# A Walk Along the Binding Face of a Minibinder for Ribosomal Protein uL6

The target is the large ribosomal subunit protein uL6.

Target sequence: MMSKEIVIPQGVTVEIYGNKVKTSGTKGQVERQFQLEKDMKIEMADGKVKVSSEGDRRSSKALIGTLIAHIKNMMTGVTQGFTYKLRSVSAHFPMTVKVEGSRVTIANFLGERTPRIANIISGVQVKIEGQDLTVTGIDLEKVSQTAANIELATRIVGYDKRIFQDGVYIVSKGE

Starting binder sequence: SMEEQQRRFLERMLRRLQDDLEIIREDYPGYRDPEIERRIEELIRRAERERDFDRKFKILQELMKLLYAYYLRNKRLAQ

Computed backbone of the complex, before any changes:
């Protein structure tokens, strides 16, 4: 039998329904349904969340660790939130970066006439101040994916990428 | 920490820009300009000494602009 626990911090409410976990805090609530192996369970006891497996396999130990990390992130998200910071960088062609509806548009990248576009995942906010972009939300996966969409929108194809370092880059994650 | 992540990003960016200089030298070996390369190397040294994220980023952006101009100059001369 293998198990790991995580203490529920003050200000966080956790509800567990089989393999579904819901966390609530000052910034809102996040729920997620996990895929568990048959001998695994998620349960609450004594102000803690416990993930356990009846087996001794290395794969079960790794999965327990992953599940605990995800639940910890859900708790962090509903109290502190997550922040990714990006910065736009250009050598010659000044780019214009804007939030337009559910998308970030990047005009004049390398002088291109068609703008580069990145989708903003629902629940994620993007704020642009000069060259700086701040991507925030309560769901780490959505925040990280939105930041990645923006960074990948300026991926250079068809140019000699050895010399061109223009783009929008993630410069810090979390907080 | 966020500060450590930012420092690592700038260090990575500086290494890529130094690699860009080496690529320019390899691709256009007969077209080196000692004065332009002195300016590039000065910006590299300034970036290495700078500790403030925003000031270092501005130096790296100046370096990017100079490397881009140097690349285009050498490419044009080599045609």
């Amino acid at each position: 039998m293998m198990s790991k626990e995580i203490v529920i911090p003050q200000g966080v409410t956790v509800e567990i329904y089989g393999n579904k976990v819901k966390t609530s805090g000052t910034k809102g609530q996040v729920e997620r349904q996990f895929q568990l192996e048959k001998d695994m369970k998620i349960e609450m006891a004594d102000g803690k969340v416990k993930v356990s497996s009846e087996g001794d396999r290395r794969s079960s130990k790794a999965l327990i660790g992953t599940l605990i990390a995800h639940i910890k992130n859900m708790m962090t998200g509903v109290t502190q939130g997550f922040t990714y910071k990006l910065r736009s960088v250009s050598a010659h062609f000044p780019m214009t970066v804007k939030v337009e509806g559910s998308r970030v548009t990047i005009a004049n990248f390398l002088g291109e006439r068609t703008p580069r576009i990145a989708n903003i995942i629902s629940g994620v906010q993007v704020k642009i101040e000069g060259q700086d972009l701040t991507v925030t939300g309560i769901d780490l996966e959505k925040v990280s994916q939105t930041a990645a969409n923006i960074e990948l929108a300026t991926r250079i194809v068809g140019y000699d990428k050895r010399i061109f370092q223009d783009g929008v880059y993630i410069v810090s994650k979390g907080e | 920490s966020m500060e450590e992540q930012q420092r690592r990003f700038l260090e990575r960016m500086l290494r890529r820009l130094q690699d860009d200089l080496e690529i320019i030298r390899e691709d256009y070996p007969g077209y080196r300009d000692p004065e332009i390369e002195r300016r590039i190397e000065e910006l590299i040294r300034r970036a290495e000494r700078e500790r403030d994220f925003d000031r270092k980023f501005k130096i790296l952006q100046e370096l990017m602009k100079l490397l881009y101009a140097y690349y285009l100059r050498n490419k044009r001369l080599a045609q």

No experimental measurements enter here; the structures and the effects on binding are all computational predictions.

## 1. Phenylalanine in place of Asp20

Asp20 sits on the binder's helix 1, where it packs on the target's Ile163 and Gln165 and hydrogen-bonds to Gln165. This variant carries one mutation, phenylalanine in place of Asp20.

Predicted affinity increases, and Phe20 joins the parent sequence. The new side chain packs on Ile163 but gives up Gln165. Nearby, binder Gln6 gains packing and a hydrogen bond at target Ser172. A likely reason is that an aromatic, uncharged side chain suits the hydrophobic Ile163 better than a carboxylate does.

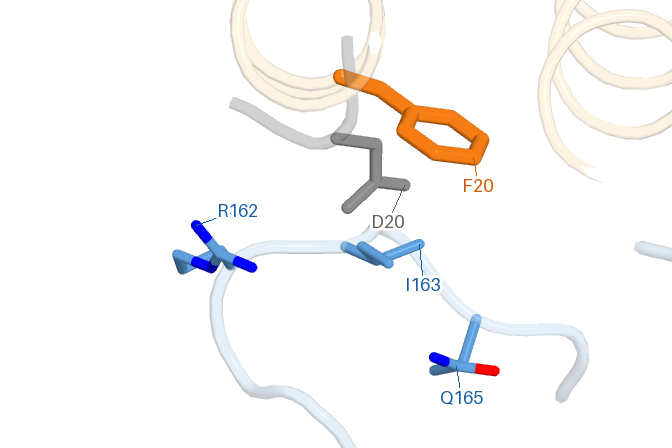
Phenylalanine in place of Asp20, with the old side chain in gray, the new one in orange and the target's Arg162, Ile163 and Gln165 in blue. Here and below, any dashes link polar atoms that lie close in one sampled model; the text counts only contacts that most of the models share.

## 2. Tyrosine in place of Ile23

Ile23, further along helix 1, packs on the target's Arg162 in the parent sequence. The mutation is tyrosine in place of Ile23.

This variant is predicted to bind more weakly, so the parent sequence stands. Tyr23 still packs on Arg162 and even adds a hydrogen bond to it. Elsewhere, however, binder Met2 loses target Lys85, and binder Tyr68 loses Ala91 and its hydrogen bond to the backbone of Phe164. Perhaps the larger side chain is harder to accommodate, at a cost one extra hydrogen bond does not repay.

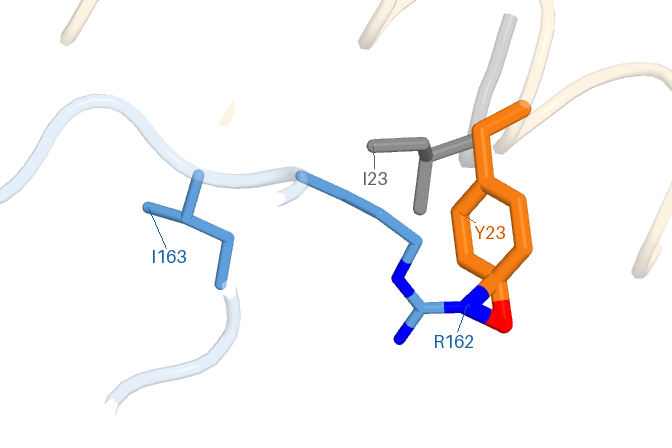
Tyrosine in place of Ile23, near the target's Arg162 and Ile163.

## 3. Glutamate in place of Gln5

Gln5, near the start of helix 1, packs on the target's Ser172 and Lys173 and hydrogen-bonds to the backbone of Lys173. The mutation is glutamate in place of Gln5.

Predicted affinity is essentially unchanged, and the parent sequence keeps Gln5. Glu5 makes more contacts: it hydrogen-bonds to Ser172 and to the backbone of Lys173, Gly174 and Glu175. It also lies close to the target's Glu175, and repulsion between like charges may offset the gain.

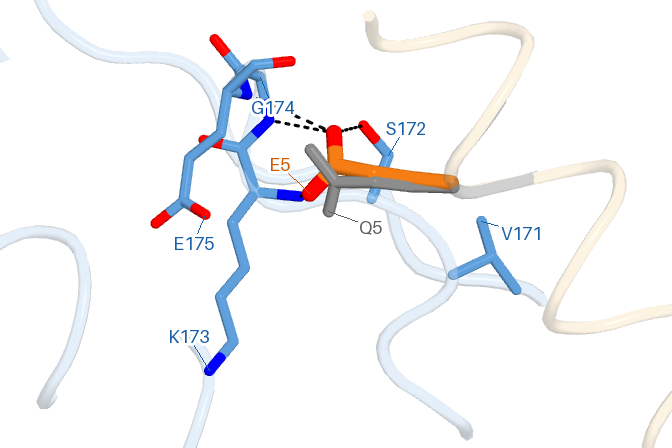
Glutamate in place of Gln5, with the target's Val171, Ser172, Lys173, Gly174 and Glu175.

## 4. Mutations at Met2, Phe9 and Lys65

Three mutations come together: asparagine in place of Met2, methionine in place of Phe9, and phenylalanine in place of Lys65. On helix 1, Met2 packs on the target's Lys85, Ser172 and Gly174, while Phe9 packs on Tyr169 and Val171. Lys65, on helix 3, makes only slight contact with Ala91.

The combination is predicted to destabilize the complex severely, and none of it is kept. Asn2 hydrogen-bonds to Ser172 but loses Lys85 and Gly174. Met9 keeps both of its neighbors, and Phe65 gains nothing over lysine. Swapping a hydrophobic side chain for a small polar one at position 2 may contribute, though the three effects cannot be separated.

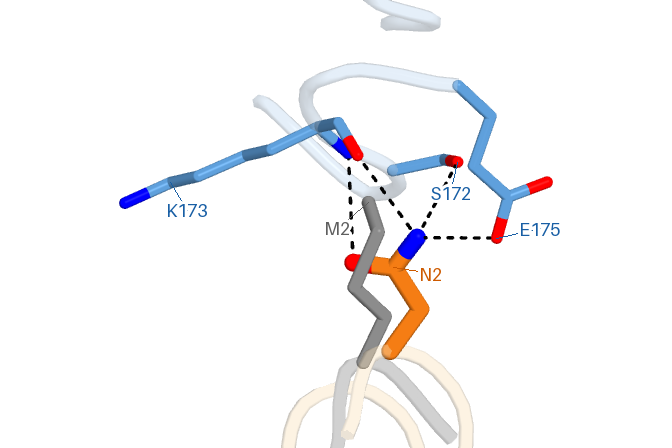
Asparagine in place of Met2, with the old binder laid onto the new pose and the target's Ser172, Lys173 and Glu175 shown.

## 5. Mutations at Gln6, Lys65 and Tyr68

Here glutamate replaces Gln6, arginine replaces Lys65, and glutamine replaces Tyr68. Gln6 packs on the target's Val171 and Ser172 and hydrogen-bonds to Ser172. Lys65 still only grazes Ala91. Tyr68, on helix 3, packs on Ala91 and Ile163 and hydrogen-bonds to the backbone of Phe164.

Together these mutations are predicted to stabilize the complex, and all three enter the parent sequence. Arg65 packs on Ala91 and His92, and its side chain hydrogen-bonds to the backbone of Ala91. Gln68 packs on His92 and hydrogen-bonds to Asp166. Glu6 keeps only Val171. The new polar contacts on helix 3 may be what helps, but no single mutation can claim the gain.

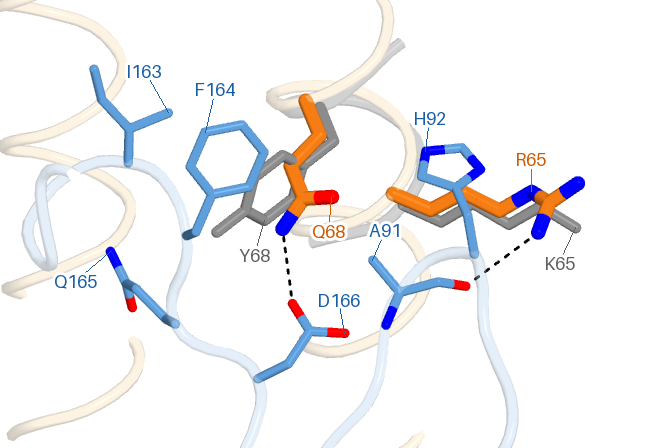
Glutamine in place of Tyr68 and arginine in place of Lys65, near the target's Ala91, His92, Ile163, Phe164, Gln165 and Asp166.

## 6. Mutations at Glu6, Met13, Leu17 and Gln68

This variant has tyrosine in place of Glu6, glutamine in place of Met13, tyrosine in place of Leu17, and arginine in place of Gln68. In the parent sequence Glu6 packs on the target's Val171, Met13 lightly touches Val89, and Leu17 lightly touches Gln165. Gln68 packs on His92 and hydrogen-bonds to Asp166.

Predicted affinity decreases sharply, and the parent sequence is unchanged. Yet several new contacts look favorable: Tyr6 hydrogen-bonds to Arg87, Tyr17 packs on Gln165, and Arg68 forms a salt bridge with Asp166. Against that, Gln13 has no lasting contact, and Met2 loses Lys85, Lys173 and Gly174. These contacts do not explain so large a drop.

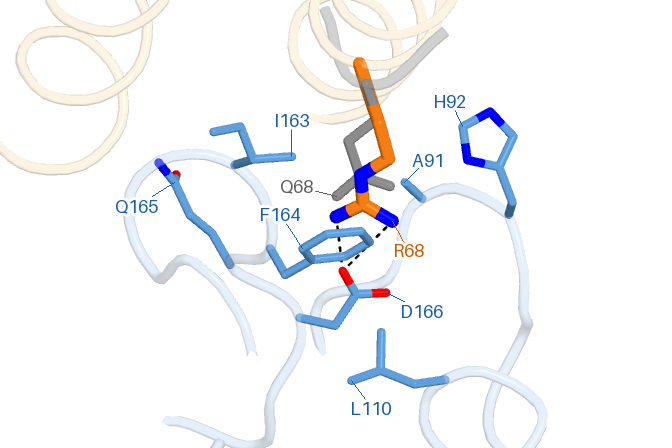
Arginine in place of Gln68, with the target's Ala91, His92, Leu110, Ile163, Phe164, Gln165 and Asp166.

## 7. Mutations at Glu6, Leu17, Phe20 and Tyr71

The mutations are glutamine in place of Glu6, phenylalanine in place of Leu17, leucine in place of Phe20, and histidine in place of Tyr71. Glu6 packs on the target's Val171, and Leu17 grazes Gln165. Phe20 and Tyr71, from helices 1 and 3, both pack on Ile163.

The set is expected neither to help nor to hurt appreciably, and it is not carried forward. Gln6 regains packing and a hydrogen bond at Ser172, Phe17 still only grazes Gln165, and Leu20 and His71 both stay on Ile163. That retained contact may be why so little changes, although opposing effects could also cancel.

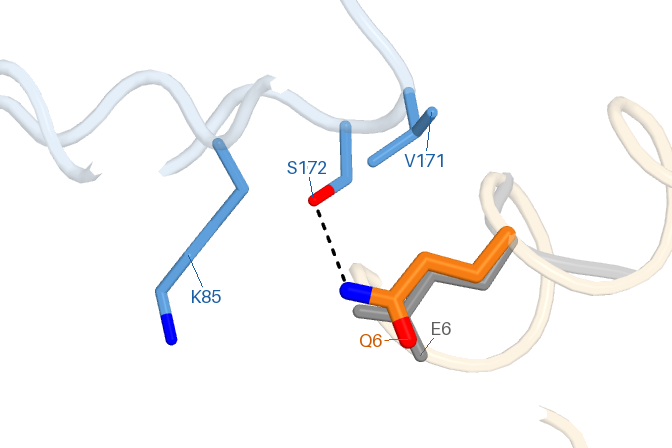
Glutamine in place of Glu6, near the target's Lys85, Val171 and Ser172.

## 8. Leucine in place of Phe53

Phe53, on helix 3, packs on the target's Arg87 and Val171. The single mutation is leucine in place of Phe53.

It is predicted to weaken binding, and Phe53 stays. Leu53 keeps no lasting contact with the target. Binder Glu6 gains salt bridges with Lys85 and Arg87 but loses Val171. The smaller side chain, without an aromatic ring, probably cannot replace phenylalanine's contacts, and the added salt bridges do not appear to compensate.

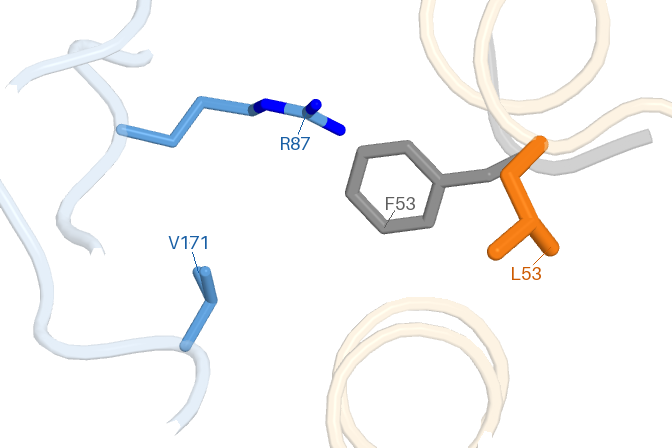
Leucine in place of Phe53, with the target's Arg87 and Val171.

## 9. Mutations at Glu6, Arg16, Met64 and Arg65

Four mutations arrive together: phenylalanine in place of Glu6, asparagine in place of Arg16, tyrosine in place of Met64, and lysine in place of Arg65. Glu6 packs on the target's Val171, and Arg16 lightly touches Gln165. Met64, on helix 3, packs on Val89, Ser90, Ala91, Gln165 and Asp166. Arg65 packs on Ala91 and His92, with hydrogen bonds to both.

The variant is predicted to bind more tightly, and all four mutations join the parent sequence. Phe6 packs on Arg87 as well as Val171. Tyr64 keeps every contact of Met64 and adds hydrogen bonds to Asp166 and to the backbone of Gln165 and Asp166. Asn16 hydrogen-bonds to Gln165 through its own backbone, while Lys65 retains only Ala91. Tyrosine's mix of aromatic ring and polar hydroxyl may suit this site, but the credit remains shared.

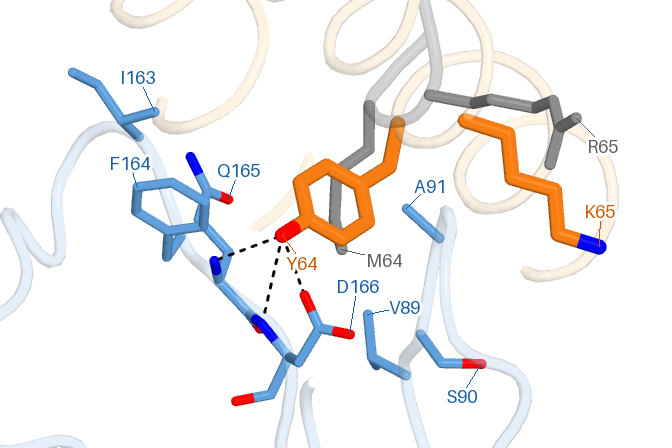
Tyrosine in place of Met64 and lysine in place of Arg65, near the target's Val89, Ser90, Ala91, Ile163, Phe164, Gln165 and Asp166.

## 10. Mutations at Phe20, Tyr64 and Tyr71

This variant places leucine at Phe20, isoleucine at Tyr64 and lysine at Tyr71. Phe20 and Tyr71 pack on the target's Ile163. Tyr64 has the broad packing and hydrogen bonds just described.

A large loss of affinity is predicted, and the mutations are dropped. The model settles on no dependable placement of the binder, so new contacts cannot be read. One plausible factor is that isoleucine's side chain cannot form tyrosine's hydrogen bonds.

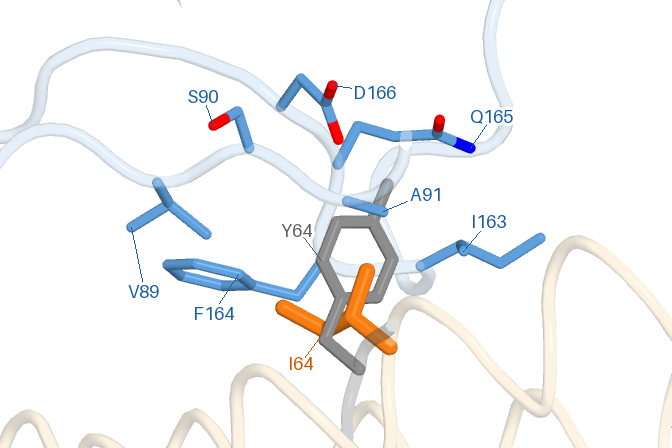
Isoleucine in place of Tyr64, with the target's Val89, Ser90, Ala91, Ile163, Phe164, Gln165 and Asp166.

## 11. Mutations at Phe6, Met13, Phe20 and Gln68

Glutamine replaces Phe6, Met13 and Phe20, and leucine replaces Gln68. Phe6 packs on the target's Arg87 and Val171, Met13 on Val89, and Phe20 on Ile163. Gln68 packs on Ala91 and Phe164 and hydrogen-bonds to the backbone of Ile163.

The complex is predicted to be strongly destabilized, so the parent sequence is retained. Gln6 and Gln13 make only faint contacts. Gln20 still packs on Ile163 and hydrogen-bonds to its backbone, while Leu68 keeps Phe164 alone. Replacing three hydrophobic side chains with polar ones probably weakens the packing of helix 1, though the share of each is unknown.

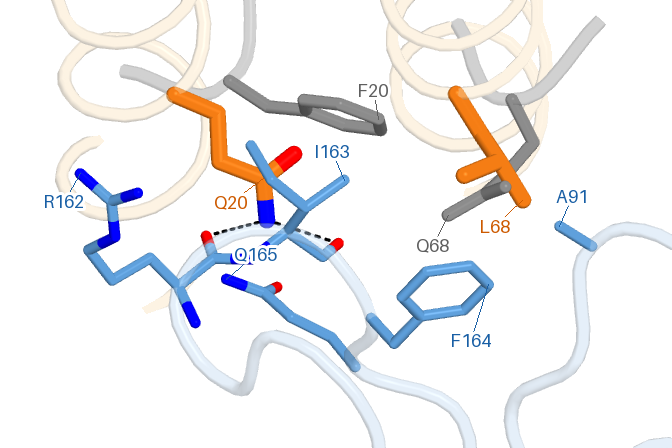
Leucine in place of Gln68 and glutamine in place of Phe20, near the target's Ala91, Arg162, Ile163, Phe164 and Gln165.

## 12. Mutations at Gln5, Phe57, Tyr64 and Lys65

The mutations are histidine in place of Gln5, arginine in place of Phe57, valine in place of Tyr64, and proline in place of Lys65. Gln5 packs on the target's Ser172 and hydrogen-bonds to the backbone of Lys173. Phe57, on helix 3, packs on Arg87, Val89 and Gln131. Tyr64 spans both target loops, and Lys65 packs on Ala91.

The combination is expected to hurt binding badly, and it goes no further. Again the model offers no trustworthy bound arrangement, leaving the new contacts unknown. Placing arginine where Phe57 met the target's Arg87 could bring like charges together, one possible contributor among four changes.

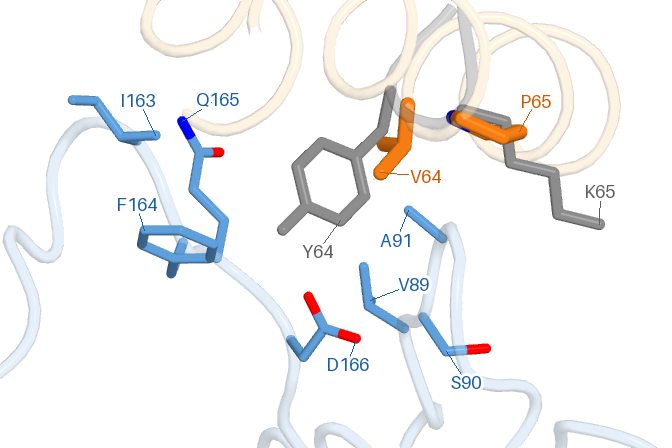
Valine in place of Tyr64 and proline in place of Lys65, laid onto the earlier design's pose, with the target's Val89, Ser90, Ala91, Ile163, Phe164, Gln165 and Asp166.

## 13. Mutations at Ile23, Phe57 and Gln61

Tyrosine replaces Ile23, glutamate replaces Phe57, and leucine replaces Gln61. Ile23 packs on the target's Arg162 and Ile163, Phe57 on Arg87, Val89 and Gln131, and Gln61 on Val89.

Predicted affinity falls steeply, and the parent sequence remains as it was. Glu57 forms a salt bridge with Arg87 but loses Val89 and Gln131, while binder Asp54 loses its own salt bridge with Arg87. Tyr23 keeps only Arg162, and Leu61 makes slight contact. At position 57, the new charge pairing may simply replace an old one while hydrophobic packing is lost.

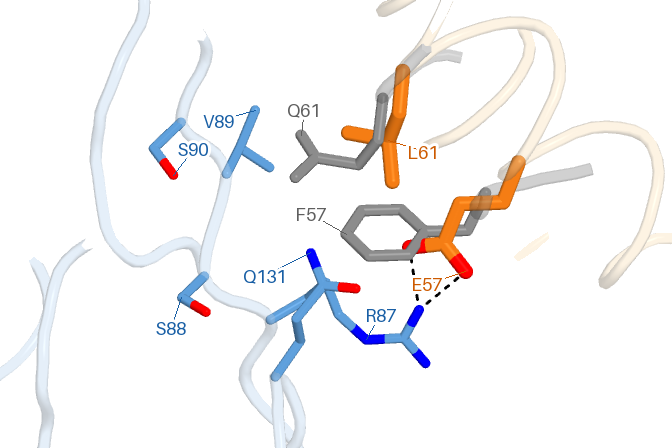
Glutamate in place of Phe57 and leucine in place of Gln61, near the target's Arg87, Ser88, Val89, Ser90 and Gln131.

## 14. Phenylalanine in place of Tyr71

Tyr71, on helix 3, packs on the target's Ile163. The mutation is phenylalanine in place of Tyr71, which removes only the hydroxyl.

Predicted affinity holds steady, and Tyr71 is retained. Phe71 packs on Ile163 just as tyrosine does. The ring probably matters more here than the hydroxyl, which has no recorded hydrogen bond to the target.

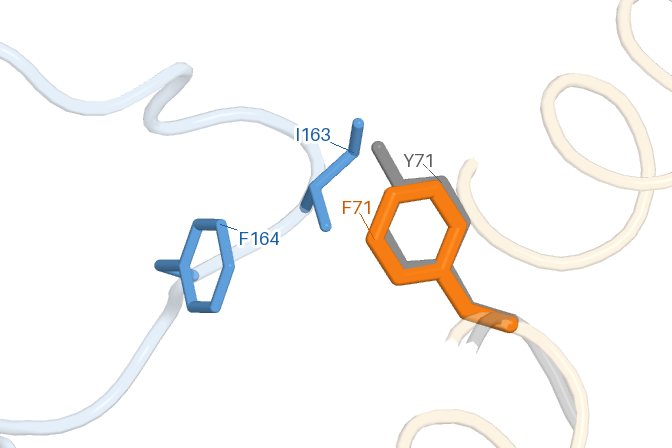
Phenylalanine in place of Tyr71, with the target's Ile163 and Phe164.

## 15. Glutamate in place of Lys65

Lys65 packs on the target's Ala91. The mutation is glutamate in place of Lys65, a reversal of charge.

The predicted effect is negligible, and lysine stays in the parent sequence. Glu65 also packs on Ala91, although binder Gln61 loses Val89. With no salt bridge at this position to break, the sign of the charge may matter little.

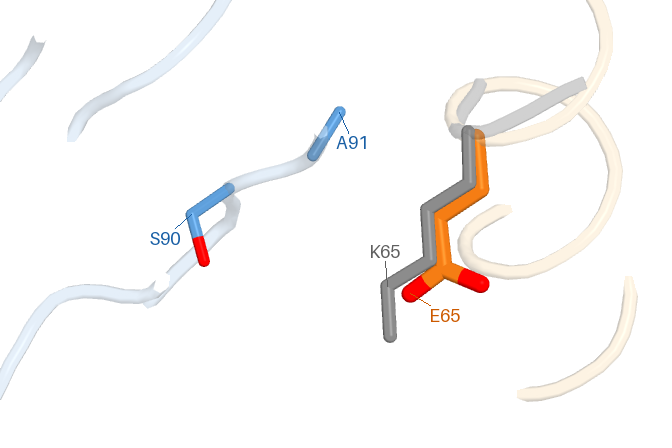
Glutamate in place of Lys65, near the target's Ser90 and Ala91.

## 16. Mutations at Gln5, Phe9 and Leu17

Aspartate replaces Gln5, leucine replaces Phe9, and glutamine replaces Leu17. Gln5 packs on the target's Ser172 and hydrogen-bonds to the backbone of Lys173. Phe9 packs on Tyr169 and Val171, and Leu17 only grazes Gln165.

This variant is predicted to bind much more weakly, and it is set aside. Asp5 holds no lasting contact, and Leu9 keeps Tyr169 but loses Val171. Gln17 gains packing and a hydrogen bond at Gln165. The shorter side chain at position 5 and the missing ring at position 9 may both cost contact, but their effects are not isolated.

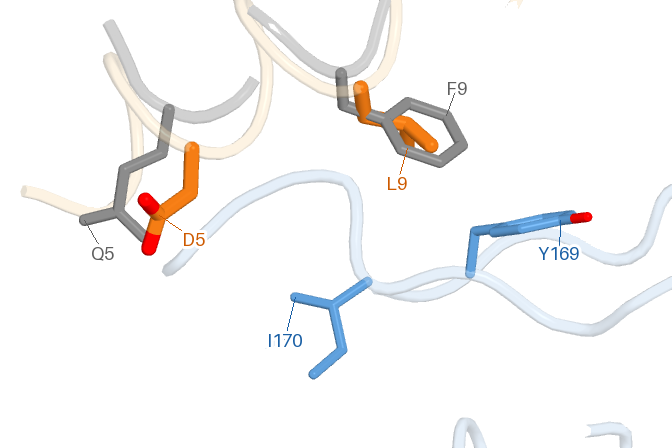
Leucine in place of Phe9 and aspartate in place of Gln5, with the old binder laid onto the new pose and the target's Tyr169 and Ile170 shown.

## The best design

The best design overall is the ninth variant. It differs from the starting binder by Phe6, Asn16, Phe20, Tyr64 and Gln68; position 65 has returned to lysine. Its predicted gain over the start is large.

Final binder sequence: SMEEQFRRFLERMLRNLQDFLEIIREDYPGYRDPEIERRIEELIRRAERERDFDRKFKILQELYKLLQAYYLRNKRLAQ

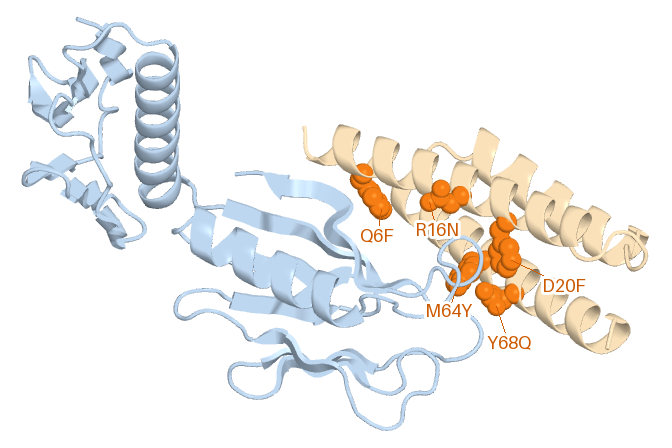
The whole final complex, with the target in pale blue, the binder in pale orange and the side chains that differ from the start as orange spheres.

## What this target wants from a binder

The predictions favor a hydrophobic stripe on helix 1. Phe6 and Phe9 meet the strand residue Val171, Met2 covers the neighboring strand residues, and Phe20 and Ile23 meet the loop at Ile163. The evidence is clearest for phenylalanine over aspartate at position 20 and isoleucine over tyrosine at position 23, each tested alone. Leucine at position 20 appears in one neutral and one poor combination, so its merit is unsettled.

Helix 3 favors a mixed surface. Phe57 packs beside Arg87 and Val89 while Asp54 pairs with Arg87, and both charged replacements at position 57 occur in poor combinations. Tyr64 combines packing with hydrogen bonds across two loops; isoleucine and valine there also appear only in poor combinations. Gln68 offers a polar contact near Ile163, though its own contribution is never isolated. Position 71 favors an aromatic ring, with or without a hydroxyl.

Some positions are forgiving. Position 65 accepts lysine or glutamate about equally, and position 5 accepts glutamine or glutamate, both long enough to reach the Lys173 backbone. Phe53 deserves caution: leucine hurt in an earlier parent sequence, yet Phe53 has no listed contact in the final design.

What the predictions advise against is losing hydrophobic packing for an isolated polar contact. A new hydrogen bond or salt bridge often came with a weaker predicted complex when contacts elsewhere were lost.